How can a small protein grip a surface where greasy side chains lie among charged ones? This site on the molybdopterin synthase catalytic subunit mixes methionine and aromatic rings with acids, arginines and exposed backbone, so a binder must cover nonpolar patches without stranding polar groups.

Target sequence: MGVFVQRERFDVAAAYRDLLSAHPGAAVVTFTGYVRDFGQGGAVNALELEHYPGMAERVLYELGQSASSRFGLRGWQLIHRYGKLGTGEPIVWVGTVADHRTAAFDSCNFIMDVLKTDAPFWKREHSGGQSHWVEANGDDAKRRRQWRGR

The starting minibinder, with 75 residues and two helices: SNTLNAKQFRQLVALMRQGHEKRDRVLREMRASGKATAEDIDRAMRQLMEEQAKIVGEFKARAFAKNAREAARRQ

All structures and binding effects described here are computed predictions; none comes from an experiment. Each candidate makes substitutions in the baseline, the best binder so far.

## Candidate 1

Q: What happens with proline in place of Asp24 and glycine in place of Ala53?

A: Predicted binding is weaker. Originally, Asp24 in the first helix touches target Ala136, and Ala53 in the second touches target Tyr52 and Met55. The candidate cannot be placed reliably, perhaps because both new residues tend to destabilize helices.

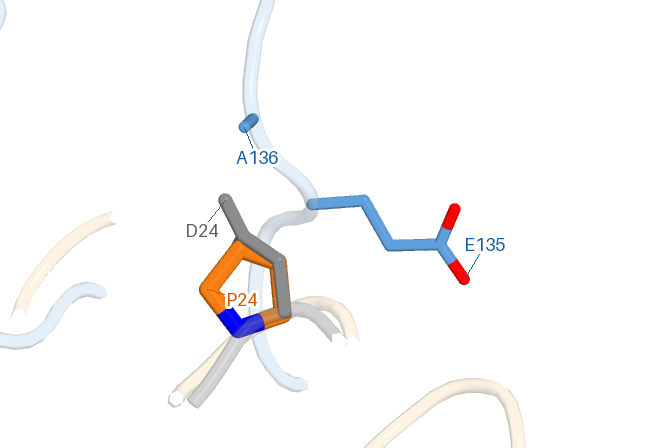
Proline in place of Asp24 near target Glu135 and Ala136, with the old side chain gray, the new orange and target residues blue. Dashes in these pictures mark polar contacts in a single prediction; some don't hold up in repeat predictions, and the text doesn't count them.

## Candidate 2

Q: What about asparagine in place of Arg17 and threonine in place of Arg31?

A: This pair is predicted to bind worse. The first-helix arginines form salt bridges with target Asp118 and Glu135, respectively, which short, neutral replacements cannot do. No dependable pose emerges.

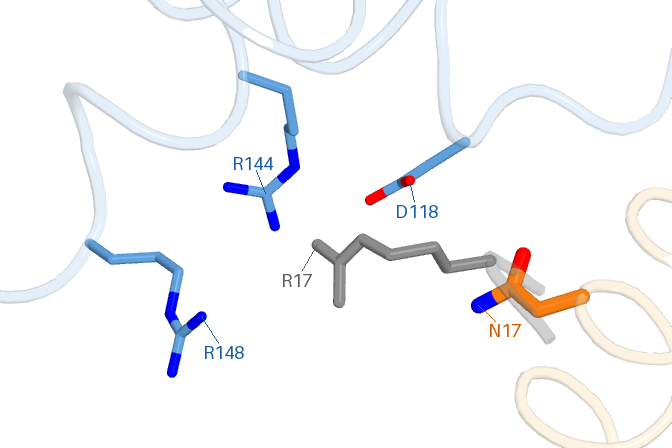
Asparagine in place of Arg17, with target Asp118, Arg144 and Arg148.

## Candidate 3

Q: How does arginine in place of Leu4 fare?

A: Predicted binding is about the same. Leu4, in the opening loop, rests against target Glu62 and makes a backbone hydrogen bond to it. Arginine finds no lasting partner, though binder Met16 gains contact with target Met55.

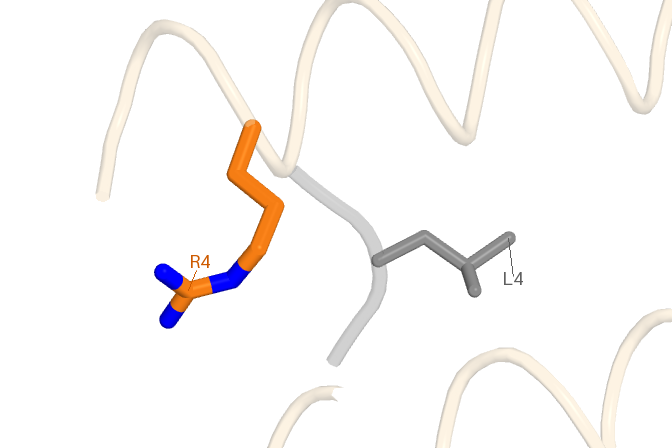
Arginine in place of Leu4, with the old binder overlaid on the new pose.

## Candidate 4

Q: And histidine in place of Leu4?

A: Again, predicted binding hardly changes. Histidine gives up target Glu62 and only grazes Arg58, suggesting that leucine's contacts are dispensable. The starting design remains the baseline.

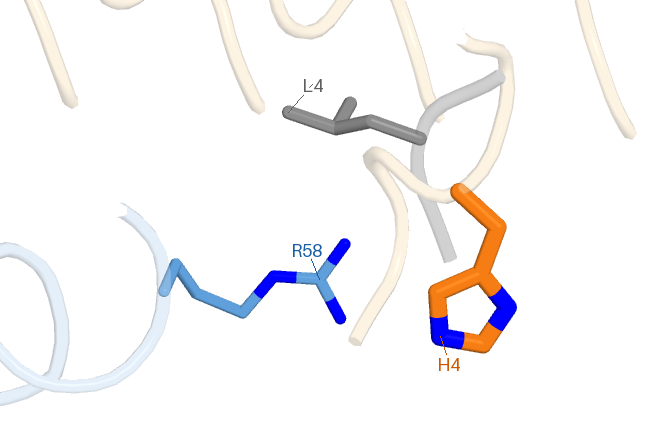
Histidine in place of Leu4 near target Arg58, with the old binder overlaid on the new pose.

## Candidate 5

Q: What does tyrosine in place of Val56 do?

A: Predicted binding is stronger, making this the baseline. From the second helix, valine reaches only target Met55, while tyrosine also lies against Arg58. Its broad ring plausibly covers both the methionine and the arginine's hydrocarbon stem.

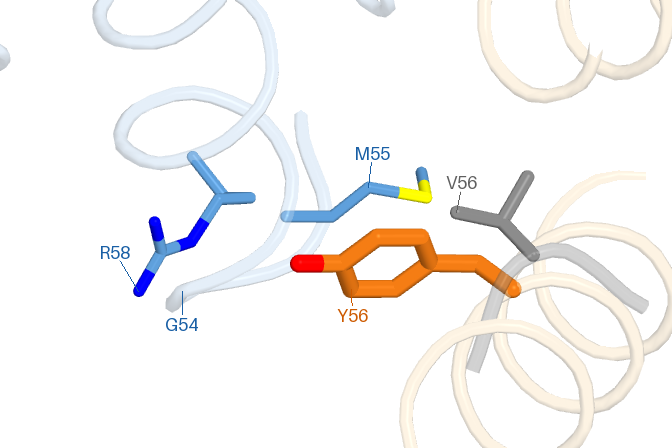
Tyrosine in place of Val56, with target Gly54, Met55 and Arg58.

## Candidate 6

Q: What follows from glutamine in place of His20 and asparagine in place of Asp24?

A: The candidate is predicted to bind better, and both substitutions carry forward. His20 hydrogen-bonds to the backbone of target Thr117 and Ala119; glutamine instead packs against Thr117 and Ala136. Asn24 keeps aspartate's contacts with target Glu135 and the Ala136 backbone. Removing a negative charge beside Glu135 may help, but neither substitution is tested alone.

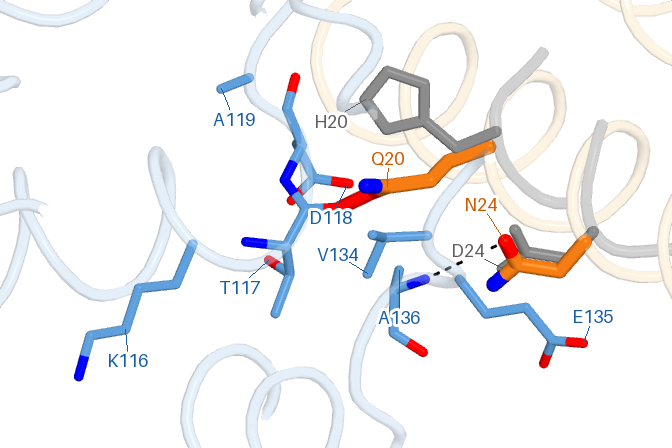
Glutamine in place of His20 and asparagine in place of Asp24, with target Thr117, Glu135 and Ala136.

## Candidate 7

Q: How about tyrosine in place of Arg46 and tryptophan in place of Met49?

A: Predicted binding is much weaker. In the second helix, position 46 trades its salt bridge to target Glu50 for contacts with Arg124 and Trp133. Position 49 keeps target Trp122 and adds His51 and Tyr52. Distant contacts with target Glu62 and Leu63 are lost, so the bulky rings may disturb the overall fit.

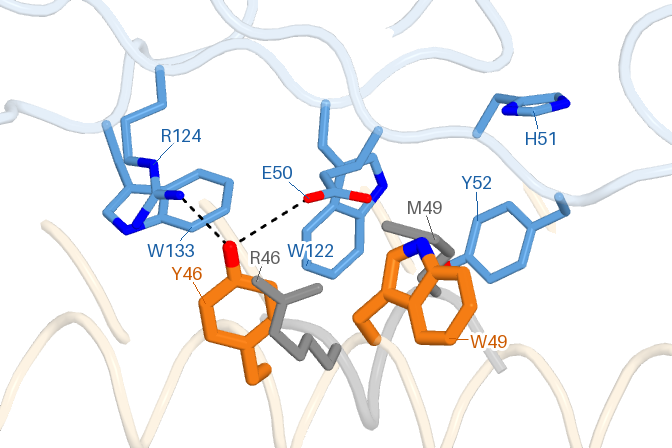
Tryptophan in place of Met49 and tyrosine in place of Arg46, with target Glu50, Tyr52, Trp122 and Arg124.

## Candidate 8

Q: What comes of alanine in place of Gln20 and glycine in place of Arg23?

A: The design is predicted to bind worse. Gln20 meets target Thr117 and Ala136, and Arg23 leans on target Trp122. Their small replacements scarcely reach these partners, and glycine may also loosen the first helix.

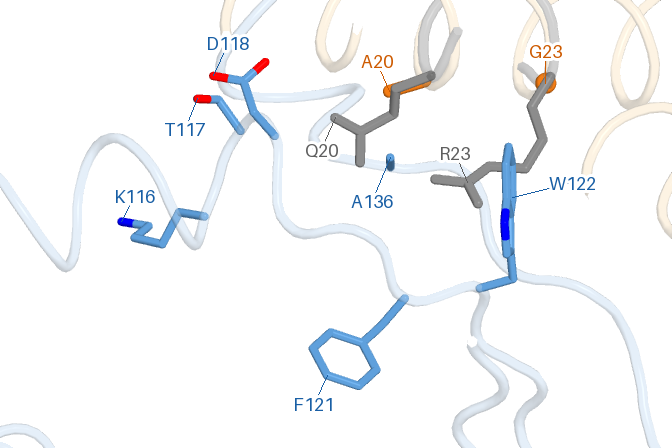
Alanine in place of Gln20 and glycine in place of Arg23, with target Thr117, Trp122 and Ala136.

## Candidate 9

Q: What happens with serine in place of Phe9 and valine in place of Ala53?

A: Predicted binding stays roughly level, and the baseline stands. Phe9, in the first helix, spans target Glu62, Leu63 and Ser66; serine retains only Glu62. Valine keeps target Tyr52 and adds Met55, so a loss and a gain may cancel.

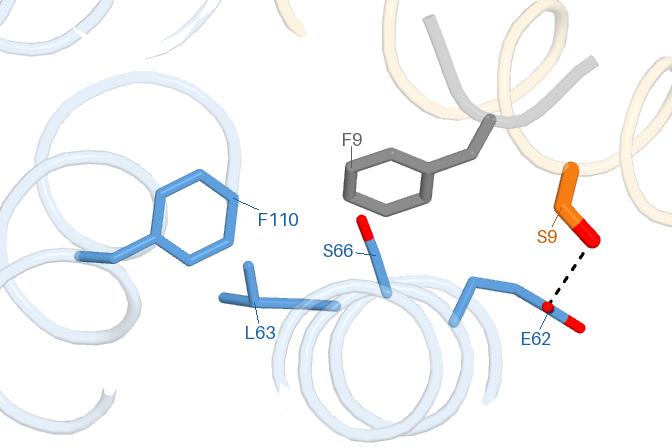
Serine in place of Phe9, with target Glu62, Leu63 and Ser66.

## Candidate 10

Q: What is the effect of leucine in place of Arg46?

A: Predicted binding is essentially unchanged, and arginine stays. It pairs with target Glu50 but also sits near positively charged Arg124, whereas leucine makes no consistent contact. Attraction and repulsion may disappear together.

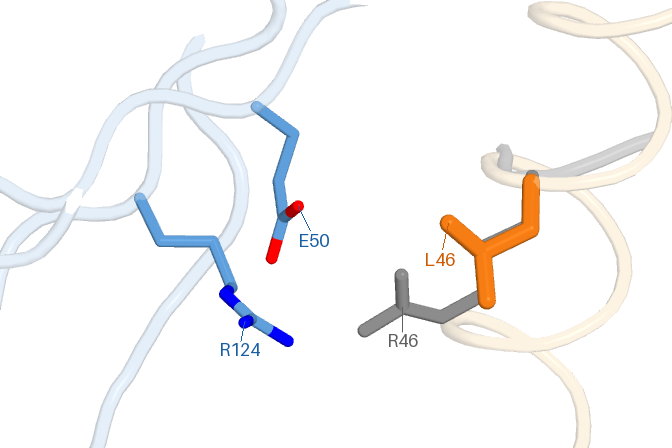
Leucine in place of Arg46, with target Glu50 and Arg124.

## Candidate 11

Q: How do leucine in place of Ala53 and tryptophan in place of Tyr56 fare?

A: This candidate is predicted to bind far worse. Leucine extends beyond target Tyr52 to Met55 and Trp122. Tryptophan keeps target Met55 but leaves Arg58 and Val59 for Pro120 and Trp122. Two enlarged side chains, a helical turn apart, may compete for space.

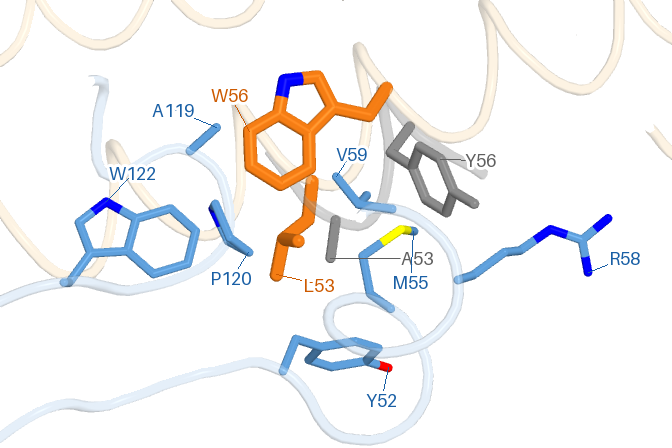
Tryptophan in place of Tyr56 and leucine in place of Ala53, with target Met55, Arg58 and Trp122.

## Candidate 12

Q: What about phenylalanine in place of Leu12 and glutamate in place of Arg17?

A: Much weaker binding is predicted. Position 12, in the first helix, keeps target Val59 but loses Glu62. Glutamate replaces repulsion from target Arg144 with salt bridges to Arg144 and Arg148, yet lies near negatively charged Asp118. That repulsion or the added ring could outweigh the bridges.

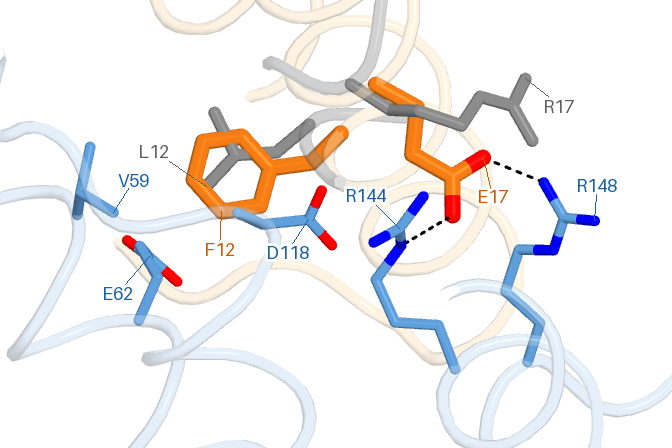
Glutamate in place of Arg17 and phenylalanine in place of Leu12, with target Val59, Asp118, Arg144 and Arg148.

## Candidate 13

Q: What does leucine in place of Phe9 do?

A: Predicted binding is far weaker. Leucine holds none of the ring's contacts with target Glu62, Leu63 and Ser66. Lost packing is probably only part of the explanation, since serine here is tolerated alongside binder Val53.

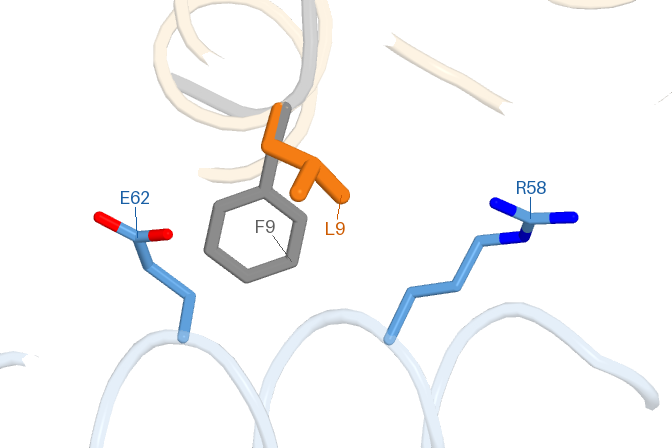
Leucine in place of Phe9 near target Arg58 and Glu62, with the old binder overlaid on the new pose.

## Candidate 14

Q: What follows from lysine in place of Ile41 and valine in place of Tyr56?

A: The pair is predicted to bind much worse. In the baseline's second helix, Ile41 brushes target Trp133, while Tyr56 covers target Met55, Arg58 and Val59. The candidate has no trustworthy pose. Losing the ring is a plausible cause, though lysine may contribute.

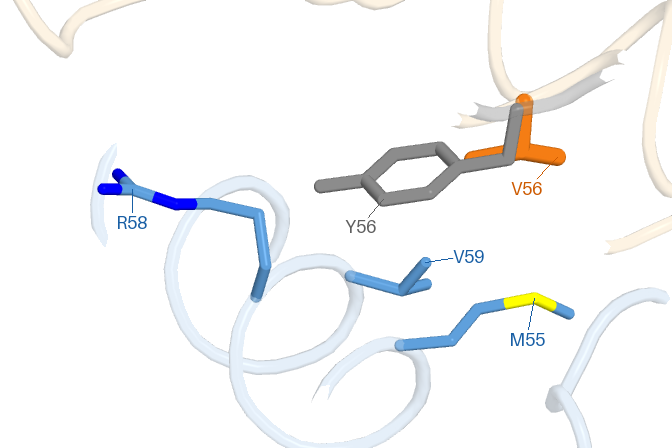
Valine in place of Tyr56, overlaid on the earlier pose, with target Met55, Arg58 and Val59.

## Candidate 15

Q: And alanine in place of Tyr56?

A: Predicted binding is again far weaker. Alanine loses tyrosine's hold on target Met55, Arg58 and Val59, and the binder's opening loop sheds hydrogen bonds too. This single substitution supports the idea that the ring anchors the interface.

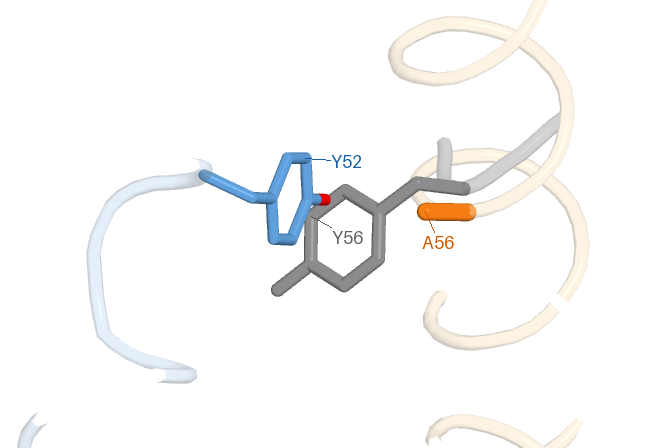
Alanine in place of Tyr56 near target Tyr52, with the old binder overlaid on the new pose.

## Candidate 16

Q: What comes of leucine in place of Arg17 and methionine in place of Asn24?

A: The design is predicted to bind far worse. Position 17 moves from target Arg144 to Asp118. Methionine touches target Glu135 and Ala136 but loses asparagine's hydrogen bond to the backbone, and the pose shifts. Greasy side chains may suit these acidic surroundings poorly.

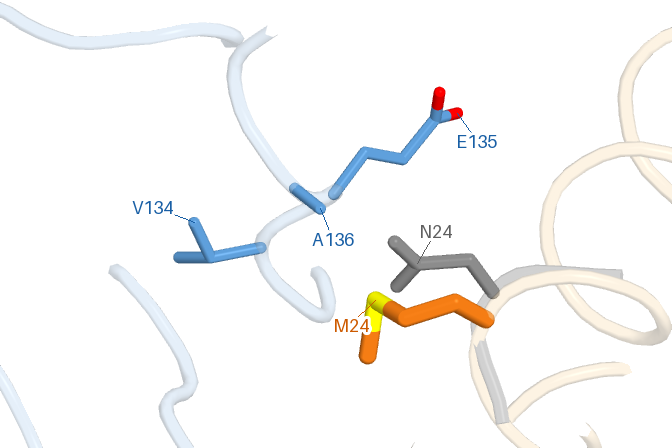
Methionine in place of Asn24, with target Val134, Glu135 and Ala136.

## Candidate 17

Q: How about leucine in place of Val13 and methionine in place of Lys60?

A: Stronger binding is predicted, and both enter the baseline. Val13, in the first helix, only skims target Asp118 and Arg144, whereas leucine reaches nonpolar Val114. In the second helix, methionine settles against target Arg58, which lysine hardly contacts. Closer packing and removal of a like charge could each contribute.

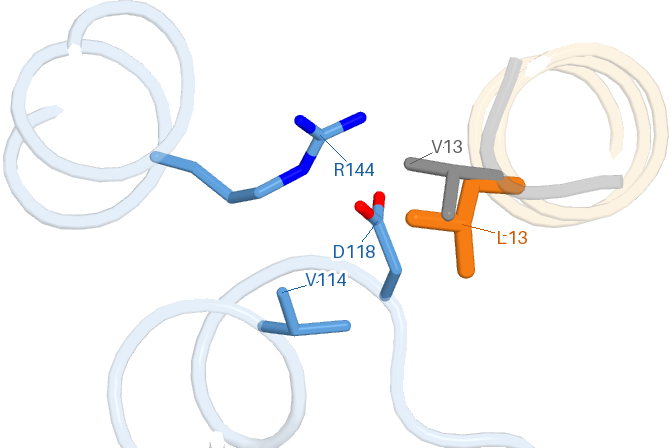
Leucine in place of Val13, with target Val114, Asp118 and Arg144.

## Candidate 18

Q: What does leucine in place of Ala53 do alone?

A: It is predicted to bind worse. Leucine adds target Met55 to alanine's contact with Tyr52, but binder Gln52 loses Met55, and binder Arg17 loses its salt bridge to target Asp118. The extra bulk may displace useful interactions.

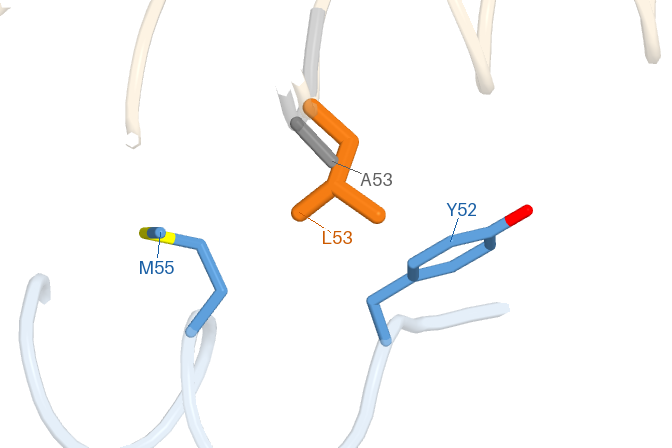
Leucine in place of Ala53, with target Tyr52 and Met55.

## Candidate 19

Q: What happens with tyrosine in place of Arg31 and glutamate in place of Phe64?

A: Predicted binding is stronger, and both are kept. Tyrosine preserves arginine's hydrogen bond to the backbone of target Trp133. In the second helix, Glu64 turns packing against target Arg58 into a salt bridge. Charge pairing is a reasonable explanation, though the two effects are not separated.

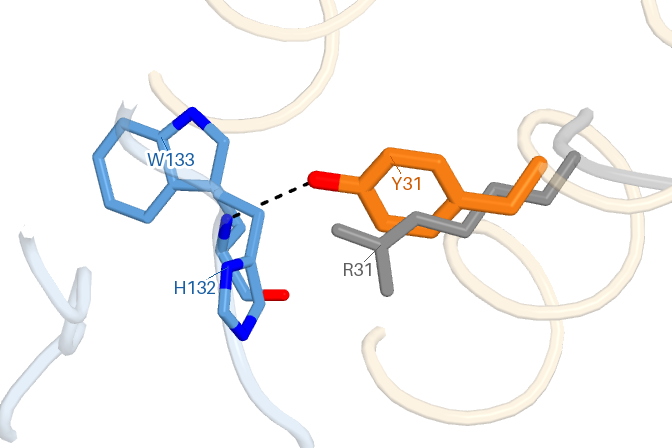
Tyrosine in place of Arg31, with target His132 and Trp133.

## The resulting design

Candidate 19 is the best overall and is predicted to bind far better than the start. It carries the new residues Leu13, Gln20, Asn24, Tyr31, Tyr56, Met60 and Glu64.

Final sequence: SNTLNAKQFRQLLALMRQGQEKRNRVLREMYASGKATAEDIDRAMRQLMEEQAKIYGEFMARAEAKNAREAARRQ

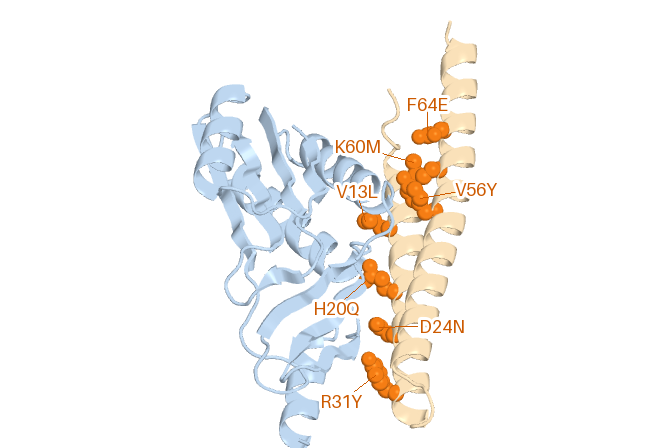
The final complex, with the target pale blue, the binder pale orange and side chains that differ from the start as orange spheres.

The predictions most clearly favor tyrosine at binder position 56, against target Met55 and Arg58. Methionine at 60 and glutamate at 64 surround that arginine with packing and opposite charge. On the first helix, they favor phenylalanine at 9 against target Leu63, leucine at 13 against target Val114, and neutral amides at 20 and 24 beside the target's loop backbones. Binder Arg17 pairs with target Asp118, while binder Arg23, Met45 and Met49 cover target Trp122, and binder Tyr31 hydrogen-bonds to the target's Trp133 backbone. Apart from Tyr56, the retained substitutions are supported only as pairs.

Binder positions 4 and 46 appear tolerant. The predictions discourage small side chains at 56, leucine at 9 or 53, and combinations that put proline or glycine in the helices, large rings at 46 and 49, or greasy residues at 17 and 24. They favor a new contact mainly when its size and charge also suit the neighboring residues.